# Design review: a minibinder for an Arthrobacter DUF222 protein

The target was a DUF222 domain-containing protein from an unclassified Arthrobacter, possibly a single domain of it.

Target sequence: MTIDNDDANLPAQLDSHGVDDSAEVSRSWDHIGAIIVDAALQRRQNYHATVRPRVVALIEAWPDAATTSGFRRHLDTGTLSDVIDWPSPGRLAQVEDMTRVFESQGIETVAELRGALGDHASRAVLREALGAVRHVSPKTLDYIDTLSGVSTGGAVEE

Starting binder: SGVLRELYERVKKLYDAYEDPDAPFDQKDFVKWYEDLRKAMKSQSKEIREDYKELVKKIVKKKDPLEAALWLLLELLKKYKDQ

Co-folded model of the target and the binder:
């Protein structure tokens, strides 16, 4: 048992923390909860080691959170921290606030999100509302395009 | 104690920077902070050292422990900073 050596071993683990913030087209979900959690957790994280496994755990635990109303029902149980193994409150609060934006904009499905992001007028309104959420940056907003598949879901740049 | 309060104030600034996309954050600054915490723990009460060891045991089991370490060690110090 190396319990007494755990604090000596931790610095190397912390120093090896790698950030992967590259945007990839293959990072898209057909699950509203997955898009919101992926967007909230992605900042300053290794995507493949840290973010994606937690998003997959969410999808597996809450398949009916694929819609905003489904995700809201699960969020109201207060168990998101446990489901995605994320103890700190900042990203959890961001998830809640982004969900409220989707609710206020009438976005229920990923197809509806993609449609809102693809229409010039609704896109501006949605991005302004999401950008008002604490710590949502322009990079986060652009990443949500990728997660929703707006670039690959049709001709949106007319 | 004074040293725990100072360590708390430092890690709170590190955590706030970690969460703010516009703030600079380098995990090496947190590693340096953690090494200072390790030194300070050698002189703390048995109660504090045992809580610290139990938290670190959970933290090291995580594959990428940076977020958990930042938050859970901040909360540890918040509990004891005024003793």

All structures and binding effects here were predicted from computer models, and none was measured.

## 1. Tyr18Phe and Asp20Asn

The binder's Tyr18, in helix 1, lay against target Arg44 and hydrogen-bonded to Gln45. Asp20, in the following loop, touched target His135 and made a backbone hydrogen bond to Arg44. Together, Tyr18Phe and Asp20Asn were predicted to destabilize the complex. Phenylalanine, lacking the hydroxyl, lost the Gln45 bond, while Asn20 kept the old contacts. Neither substitution could be blamed individually, and the starting design remained the running best.

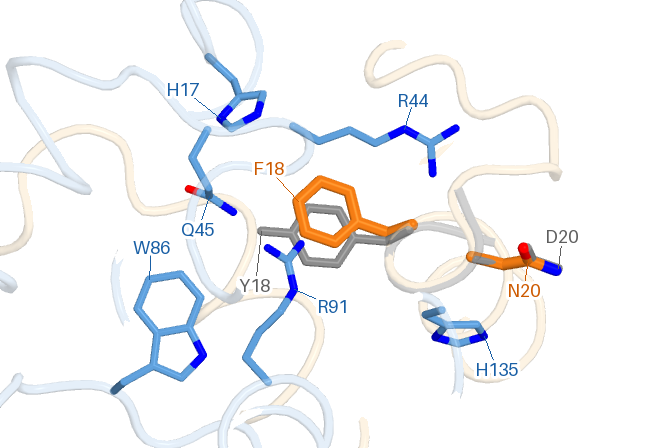
Tyr18Phe and Asp20Asn with target Arg44, Gln45 and His135, showing old side chains in gray, new ones in orange and target residues in blue. Here and below, any dashes link polar atoms that lie close in one sampled model; the text goes by what most predictions agree on, which may be fewer bonds.

## 2. Asp20Asn

Asp20Asn alone removed the charge from the binder residue beside target His135 and Arg44. Relative to the running best, it made the predicted interaction weaker and was dropped. Both contacts survived, so they did not explain the result, although a negative charge may have suited this arginine-rich patch in the starting design.

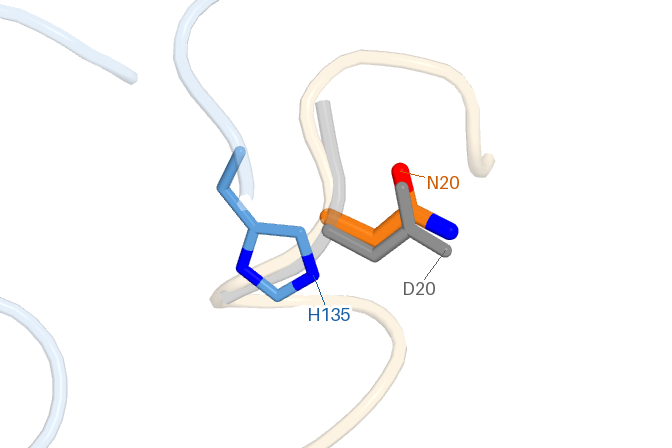
Asp20Asn with target His135.

## 3. Lys28Arg

Lys28, in binder helix 2, only grazed target Asp15. In the Lys28Arg variant, modelled binding was weaker than in the running best. Arginine found no lasting partner, and binder Gln27 lost its hold on target His17 while several residues gained contact with target Leu14. That rearrangement may have been the cost, and lysine stayed.

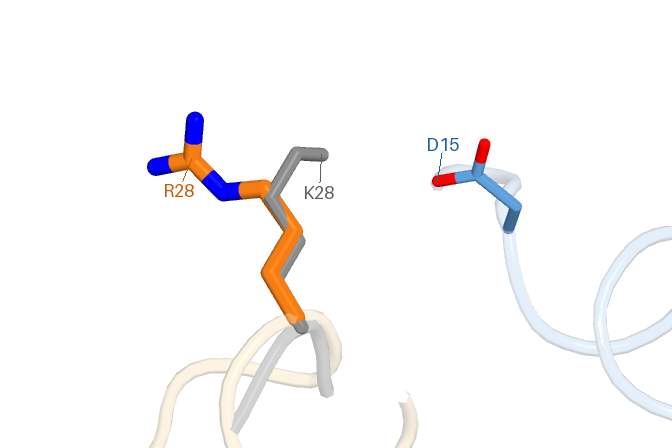
Lys28Arg with target Asp15.

## 4. Pro21Ala

Pro21, in the binder's first loop, rested against target Arg43, His135 and Ser137. Pro21Ala was predicted to destabilize the complex and was discarded. Alanine retained only His135, adding a backbone hydrogen bond to it. Proline's ring probably provided both contact surface and a stiffer loop.

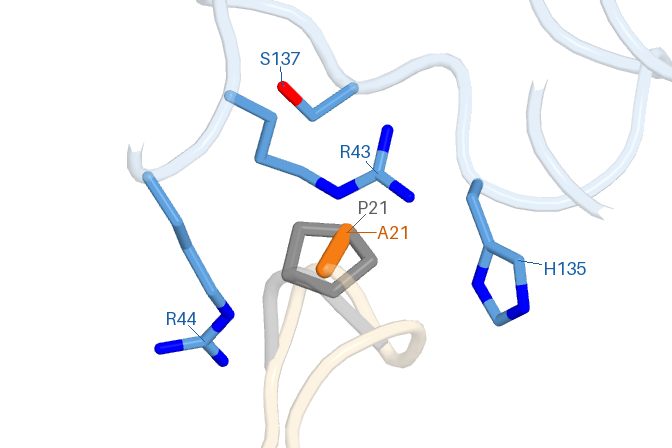
Pro21Ala with target Arg43, His135 and Ser137.

## 5. Arg38His

Arg38, in binder helix 2, touched target Asp7 and Ala8, forming a salt bridge with Asp7 and a hydrogen bond to its backbone. Arg38His made the predicted interaction far stronger and became the running best.

Histidine kept contact with both residues but gave up those polar bonds. Elsewhere, binder Phe30 reached target Pro11, and binder Tyr18 traded its bond to target Gln45 for backbone-mediated bonds with Arg43 and Arg44. The compact ring may have let the binder seat better, outweighing an exposed salt bridge.

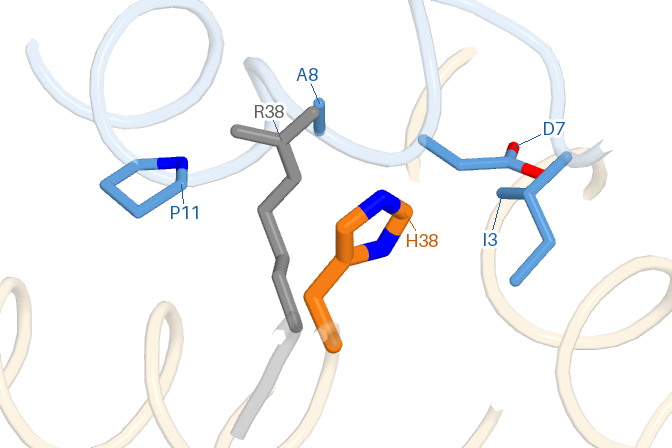
Arg38His with target Asp7, Ala8 and Pro11.

## 6. Phe30Thr

Phe30, in binder helix 2, now covered target Pro11 and Leu14. In the Phe30Thr variant, computed binding was far weaker than in the running best. Threonine reached only Leu14, and binder Val60 and Trp71 also lost contacts. A small polar side chain probably could not cover this nonpolar face of the target helix, and it was rejected.

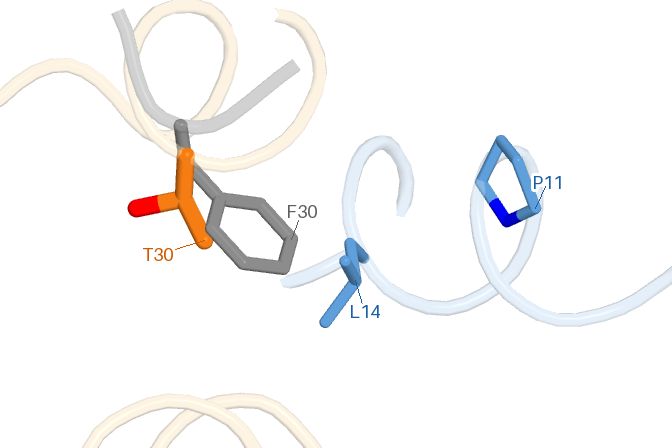
Phe30Thr with target Pro11 and Leu14.

## 7. Leu66Val

Leu66, in binder helix 4, had only marginal contact with target Leu14. Leu66Val was predicted to destabilize the complex greatly and was dropped. Valine actually touched target Leu14 and His17, but binder Tyr18, Tyr34 and Glu67 lost contacts with target Arg43, Asp7 and Gln45, respectively. The shorter, beta-branched residue may have disturbed the helix or its fit within the binder.

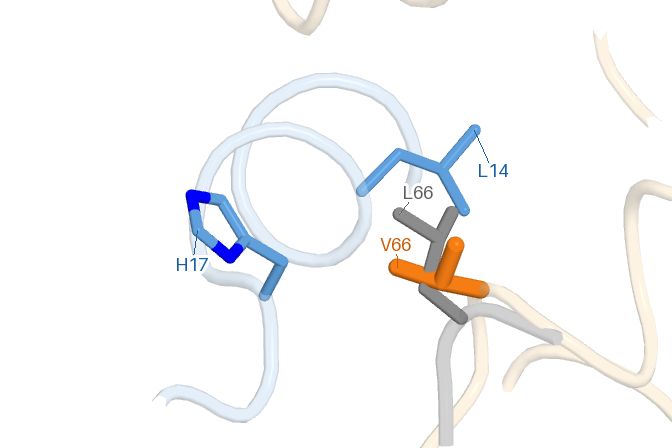
Leu66Val with target Leu14 and His17.

## 8. Pro21Gln

Binder Pro21 still met target Arg43, His135 and Ser137. Relative to the running best, Pro21Gln made the modelled interaction far weaker, so proline stayed. Glutamine kept Arg43 and hydrogen-bonded to Ser137 but lost His135. The new bond apparently could not compensate for the fit and rigidity of the ring.

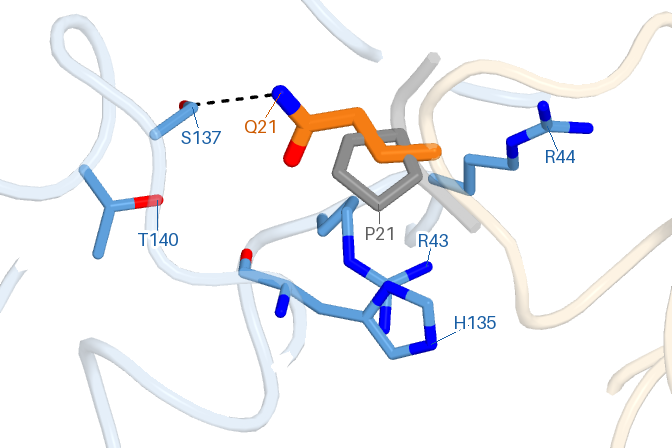
Pro21Gln with target Arg43, His135 and Ser137.

## 9. Tyr15Met

Tyr15, in binder helix 1, leaned on target Ser88 and hydrogen-bonded to it. In the Tyr15Met variant, predicted binding was weaker than in the running best. Methionine scarcely reached Ser88, and binder Tyr34 and His38 slipped off target Asp7. Tyrosine, which was retained, probably suited the serine by offering a hydroxyl on a rigid ring.

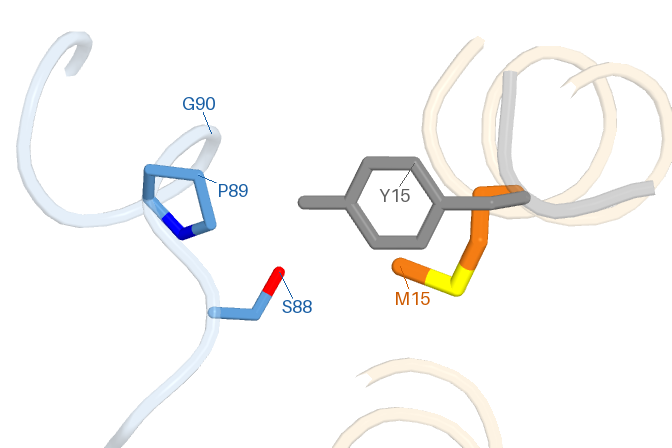
Tyr15Met with target Ser88, Pro89 and Gly90.

## 10. Pro21Leu and Glu67Leu

Binder Pro21 contacted target Arg43, His135 and Ser137. Glu67, in binder helix 4, touched target Trp86, hydrogen-bonded to Gln45 and Ser88, and formed a salt bridge with Arg91. Pro21Leu with Glu67Leu was predicted to destabilize the complex severely and was discarded. No reliable bound arrangement emerged, so new contacts could not be assigned. Leucine cannot reproduce glutamate's polar bonds, but the proline's removal may have mattered as much.

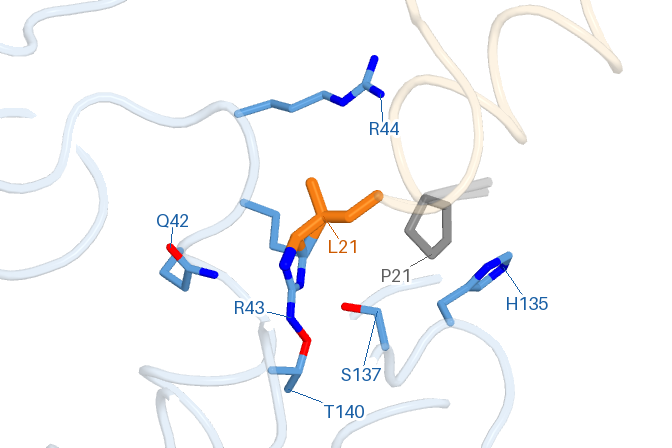
Pro21Leu with target Arg43, His135 and Ser137.

## 11. Pro21Ala

Pro21Ala again removed the binder ring lying against target Arg43, His135 and Ser137, this time in the design carrying His38. It made the predicted interaction far weaker than in the running best and was again rejected. Alanine merely brushed target Arg43, Arg44 and His135, consistent with a side chain too small for the site and a looser loop.

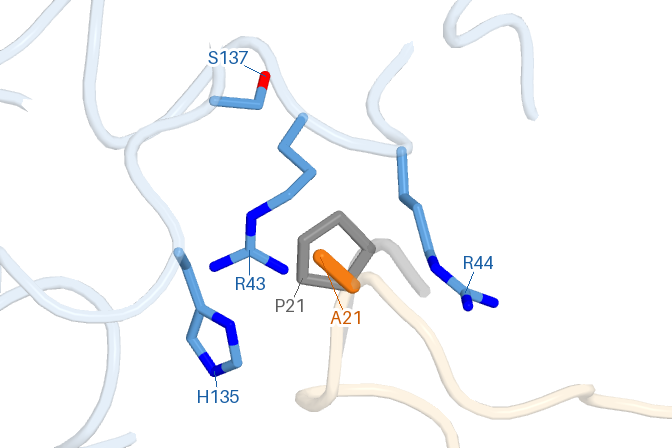
Pro21Ala with target Arg43, Arg44, His135 and Ser137.

## 12. Pro21Tyr and Val60Tyr

Binder Pro21 sat against target Arg43, His135 and Ser137, and Val60, in binder helix 3, touched target Gln13. In the variant with Pro21Tyr and Val60Tyr, computed binding was weaker than in the running best, and neither was kept. Tyr21 preserved proline's partners, while Tyr60 extended to target Asn9 and Leu10. Broader contact was therefore not enough. Lost loop rigidity was a possible cause, though the two effects could not be separated.

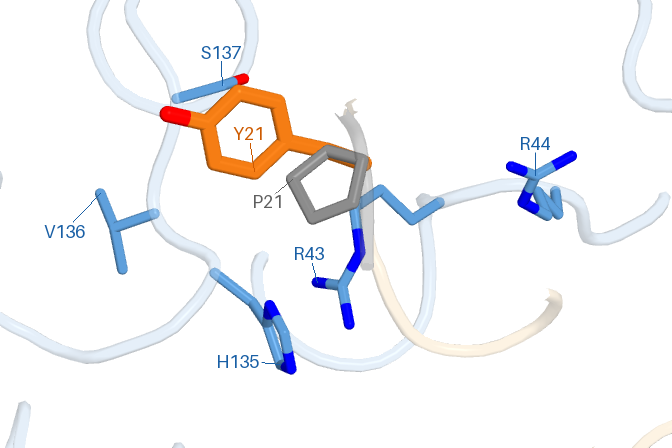
Pro21Tyr with target Arg43, His135 and Ser137.

## 13. Phe25Lys

Phe25, in the binder's first loop, made only glancing contact with target Arg44. Phe25Lys was predicted to destabilize the complex greatly and was dropped. The model could not place this variant with confidence, leaving the cause uncertain. The ring may have supported the loop's shape, and lysine would also bring positive charge near the arginine.

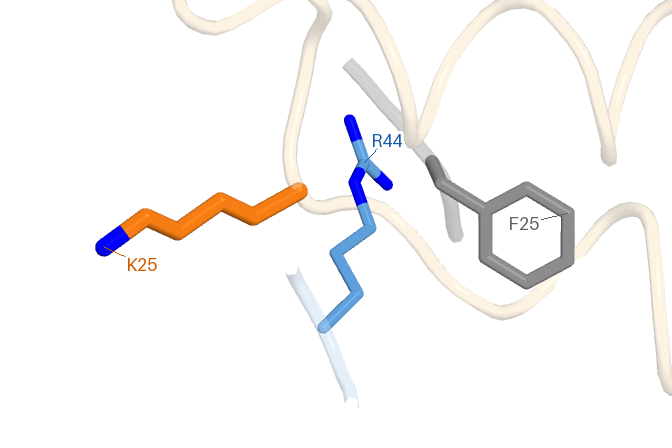
Phe25Lys with target Arg44, the variant overlaid on the earlier design's pose.

## 14. Ala17Glu

Ala17, in binder helix 1, was only just in contact with target Arg44. Ala17Glu made the predicted interaction neither appreciably stronger nor weaker, and the running best stood. Glutamate remained just as peripheral and formed no salt bridge, probably because its side chain pointed away from the target.

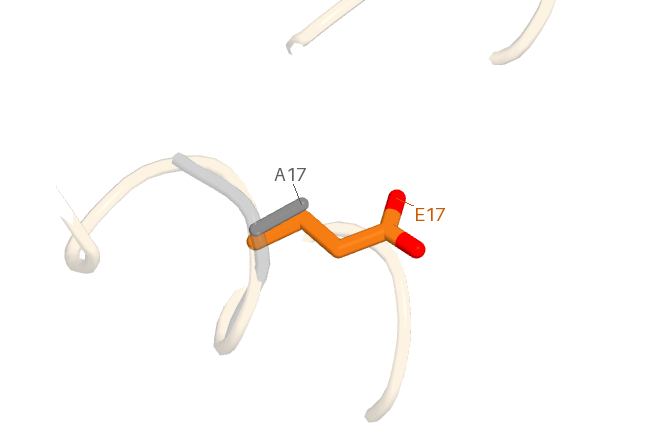
Ala17Glu, with no target residue near enough to be drawn.

## 15. Ala68Asn

Ala68, in binder helix 4, touched target Pro87. In the Ala68Asn variant, modelled binding was stronger, and it became the running best. Asparagine reached target Trp86 as well as Pro87, suggesting that it filled spare room along this loop. Elsewhere, binder Glu19 gained a salt bridge with target Arg134, while binder Tyr18 and Asp20 lost backbone bonds to target Arg43 and Arg44, respectively.

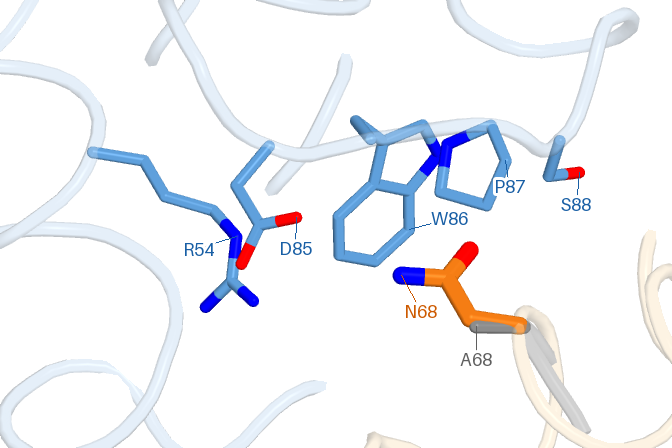
Ala68Asn with target Trp86 and Pro87.

## 16. Glu19Arg and Leu73Ala

Glu19, in binder helix 1, paired with target Arg134, touched Gly90 and His135, and made a backbone bond to Arg43. Leu73, in binder helix 4, skimmed target Leu10. Glu19Arg with Leu73Ala was predicted to destabilize the complex greatly and was rejected. Arg19 put a like charge beside Arg134, Ala73 had no persistent target contact, and binder Val56 lost target Leu10. Charge repulsion and poorer nonpolar packing were both plausible, but neither was tested alone.

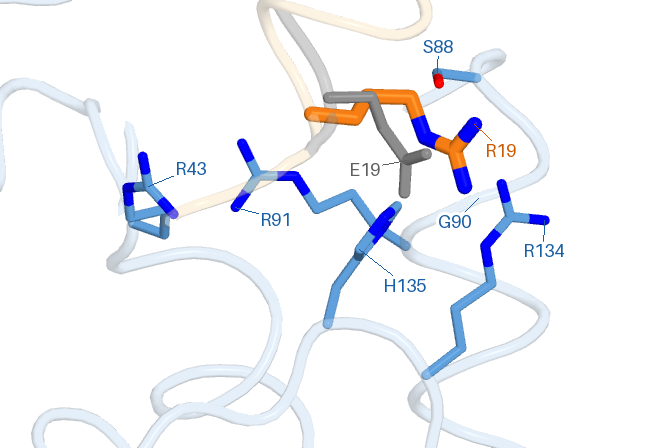
Glu19Arg with target Arg43, Gly90, Arg134 and His135.

## 17. Asp20Asn and Phe30Trp

Binder Asp20 now touched only target His135, while binder Phe30 covered target Pro11 and Leu14. Together, Asp20Asn and Phe30Trp made the predicted interaction stronger and became the running best.

Asn20 hydrogen-bonded to His135 and restored the backbone bond to target Arg44, while binder Asp22 gained a salt bridge with target Arg43. Trp30 kept Pro11 but left Leu14. Asp20Asn alone had been unfavorable in the starting design, so either its effect depended on context or tryptophan outweighed it.

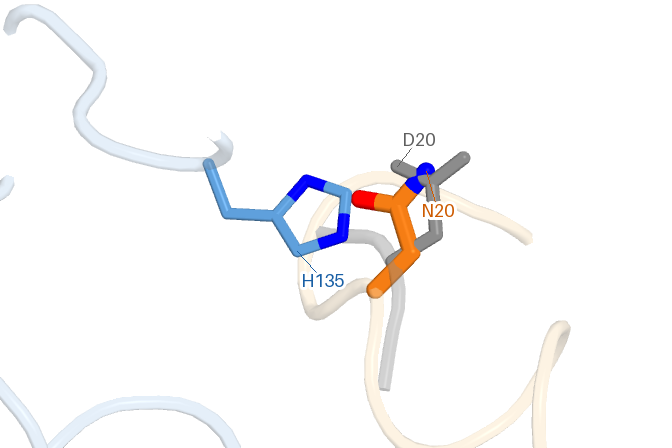
Asp20Asn with target His135.

## The final design

The overall best carried Asp20Asn, Phe30Trp, Arg38His and Ala68Asn. It was predicted to bind far more strongly than the starting design, with a confidently modelled interface.

Final binder: SGVLRELYERVKKLYDAYENPDAPFDQKDWVKWYEDLHKAMKSQSKEIREDYKELVKKIVKKKDPLENALWLLLELLKKYKDQ

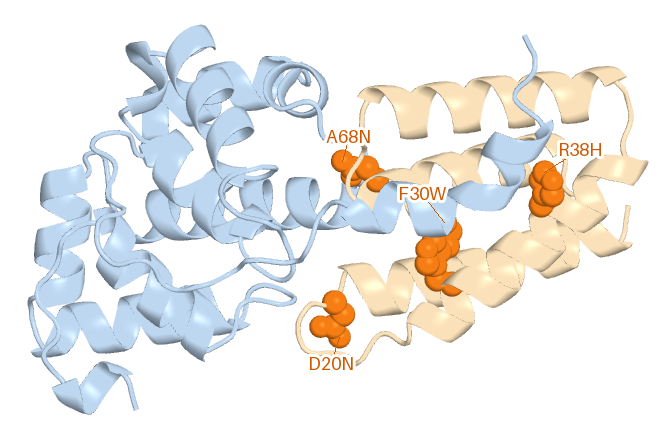
The whole final complex, with the target in pale blue, the binder in pale orange and side chains that differ from the start as orange spheres.

## What the target wants from a binder

Along the target helix from Asp7 to Leu14, the predictions favored rings and nonpolar side chains: a large aromatic at binder position 30 and histidine rather than arginine at 38. Binder Tyr34, Val56, Ile59 and Val60 completed that surface.

At target Arg43, Arg44, Arg134 and His135, they favored a proline-containing loop offering backbone hydrogen bonds. Every variant lacking binder Pro21 fared worse. Binder Glu19 and Asp22 supplied complementary negative charge, while asparagine at 20 was supported only alongside the other retained substitutions.

Around target Asp85 to Arg91, they favored tyrosine at binder position 15 and asparagine at 68. Binder Lys62 and Glu67 made salt bridges there, and Trp71 and Leu72 covered target Pro87.

The predictions argued against shrinking binder position 30, against replacing binder Phe25 or Leu66 just because they had little target contact, and, less certainly, against positive charge near the target's arginines. Extra contacts alone did not ensure stronger predicted binding.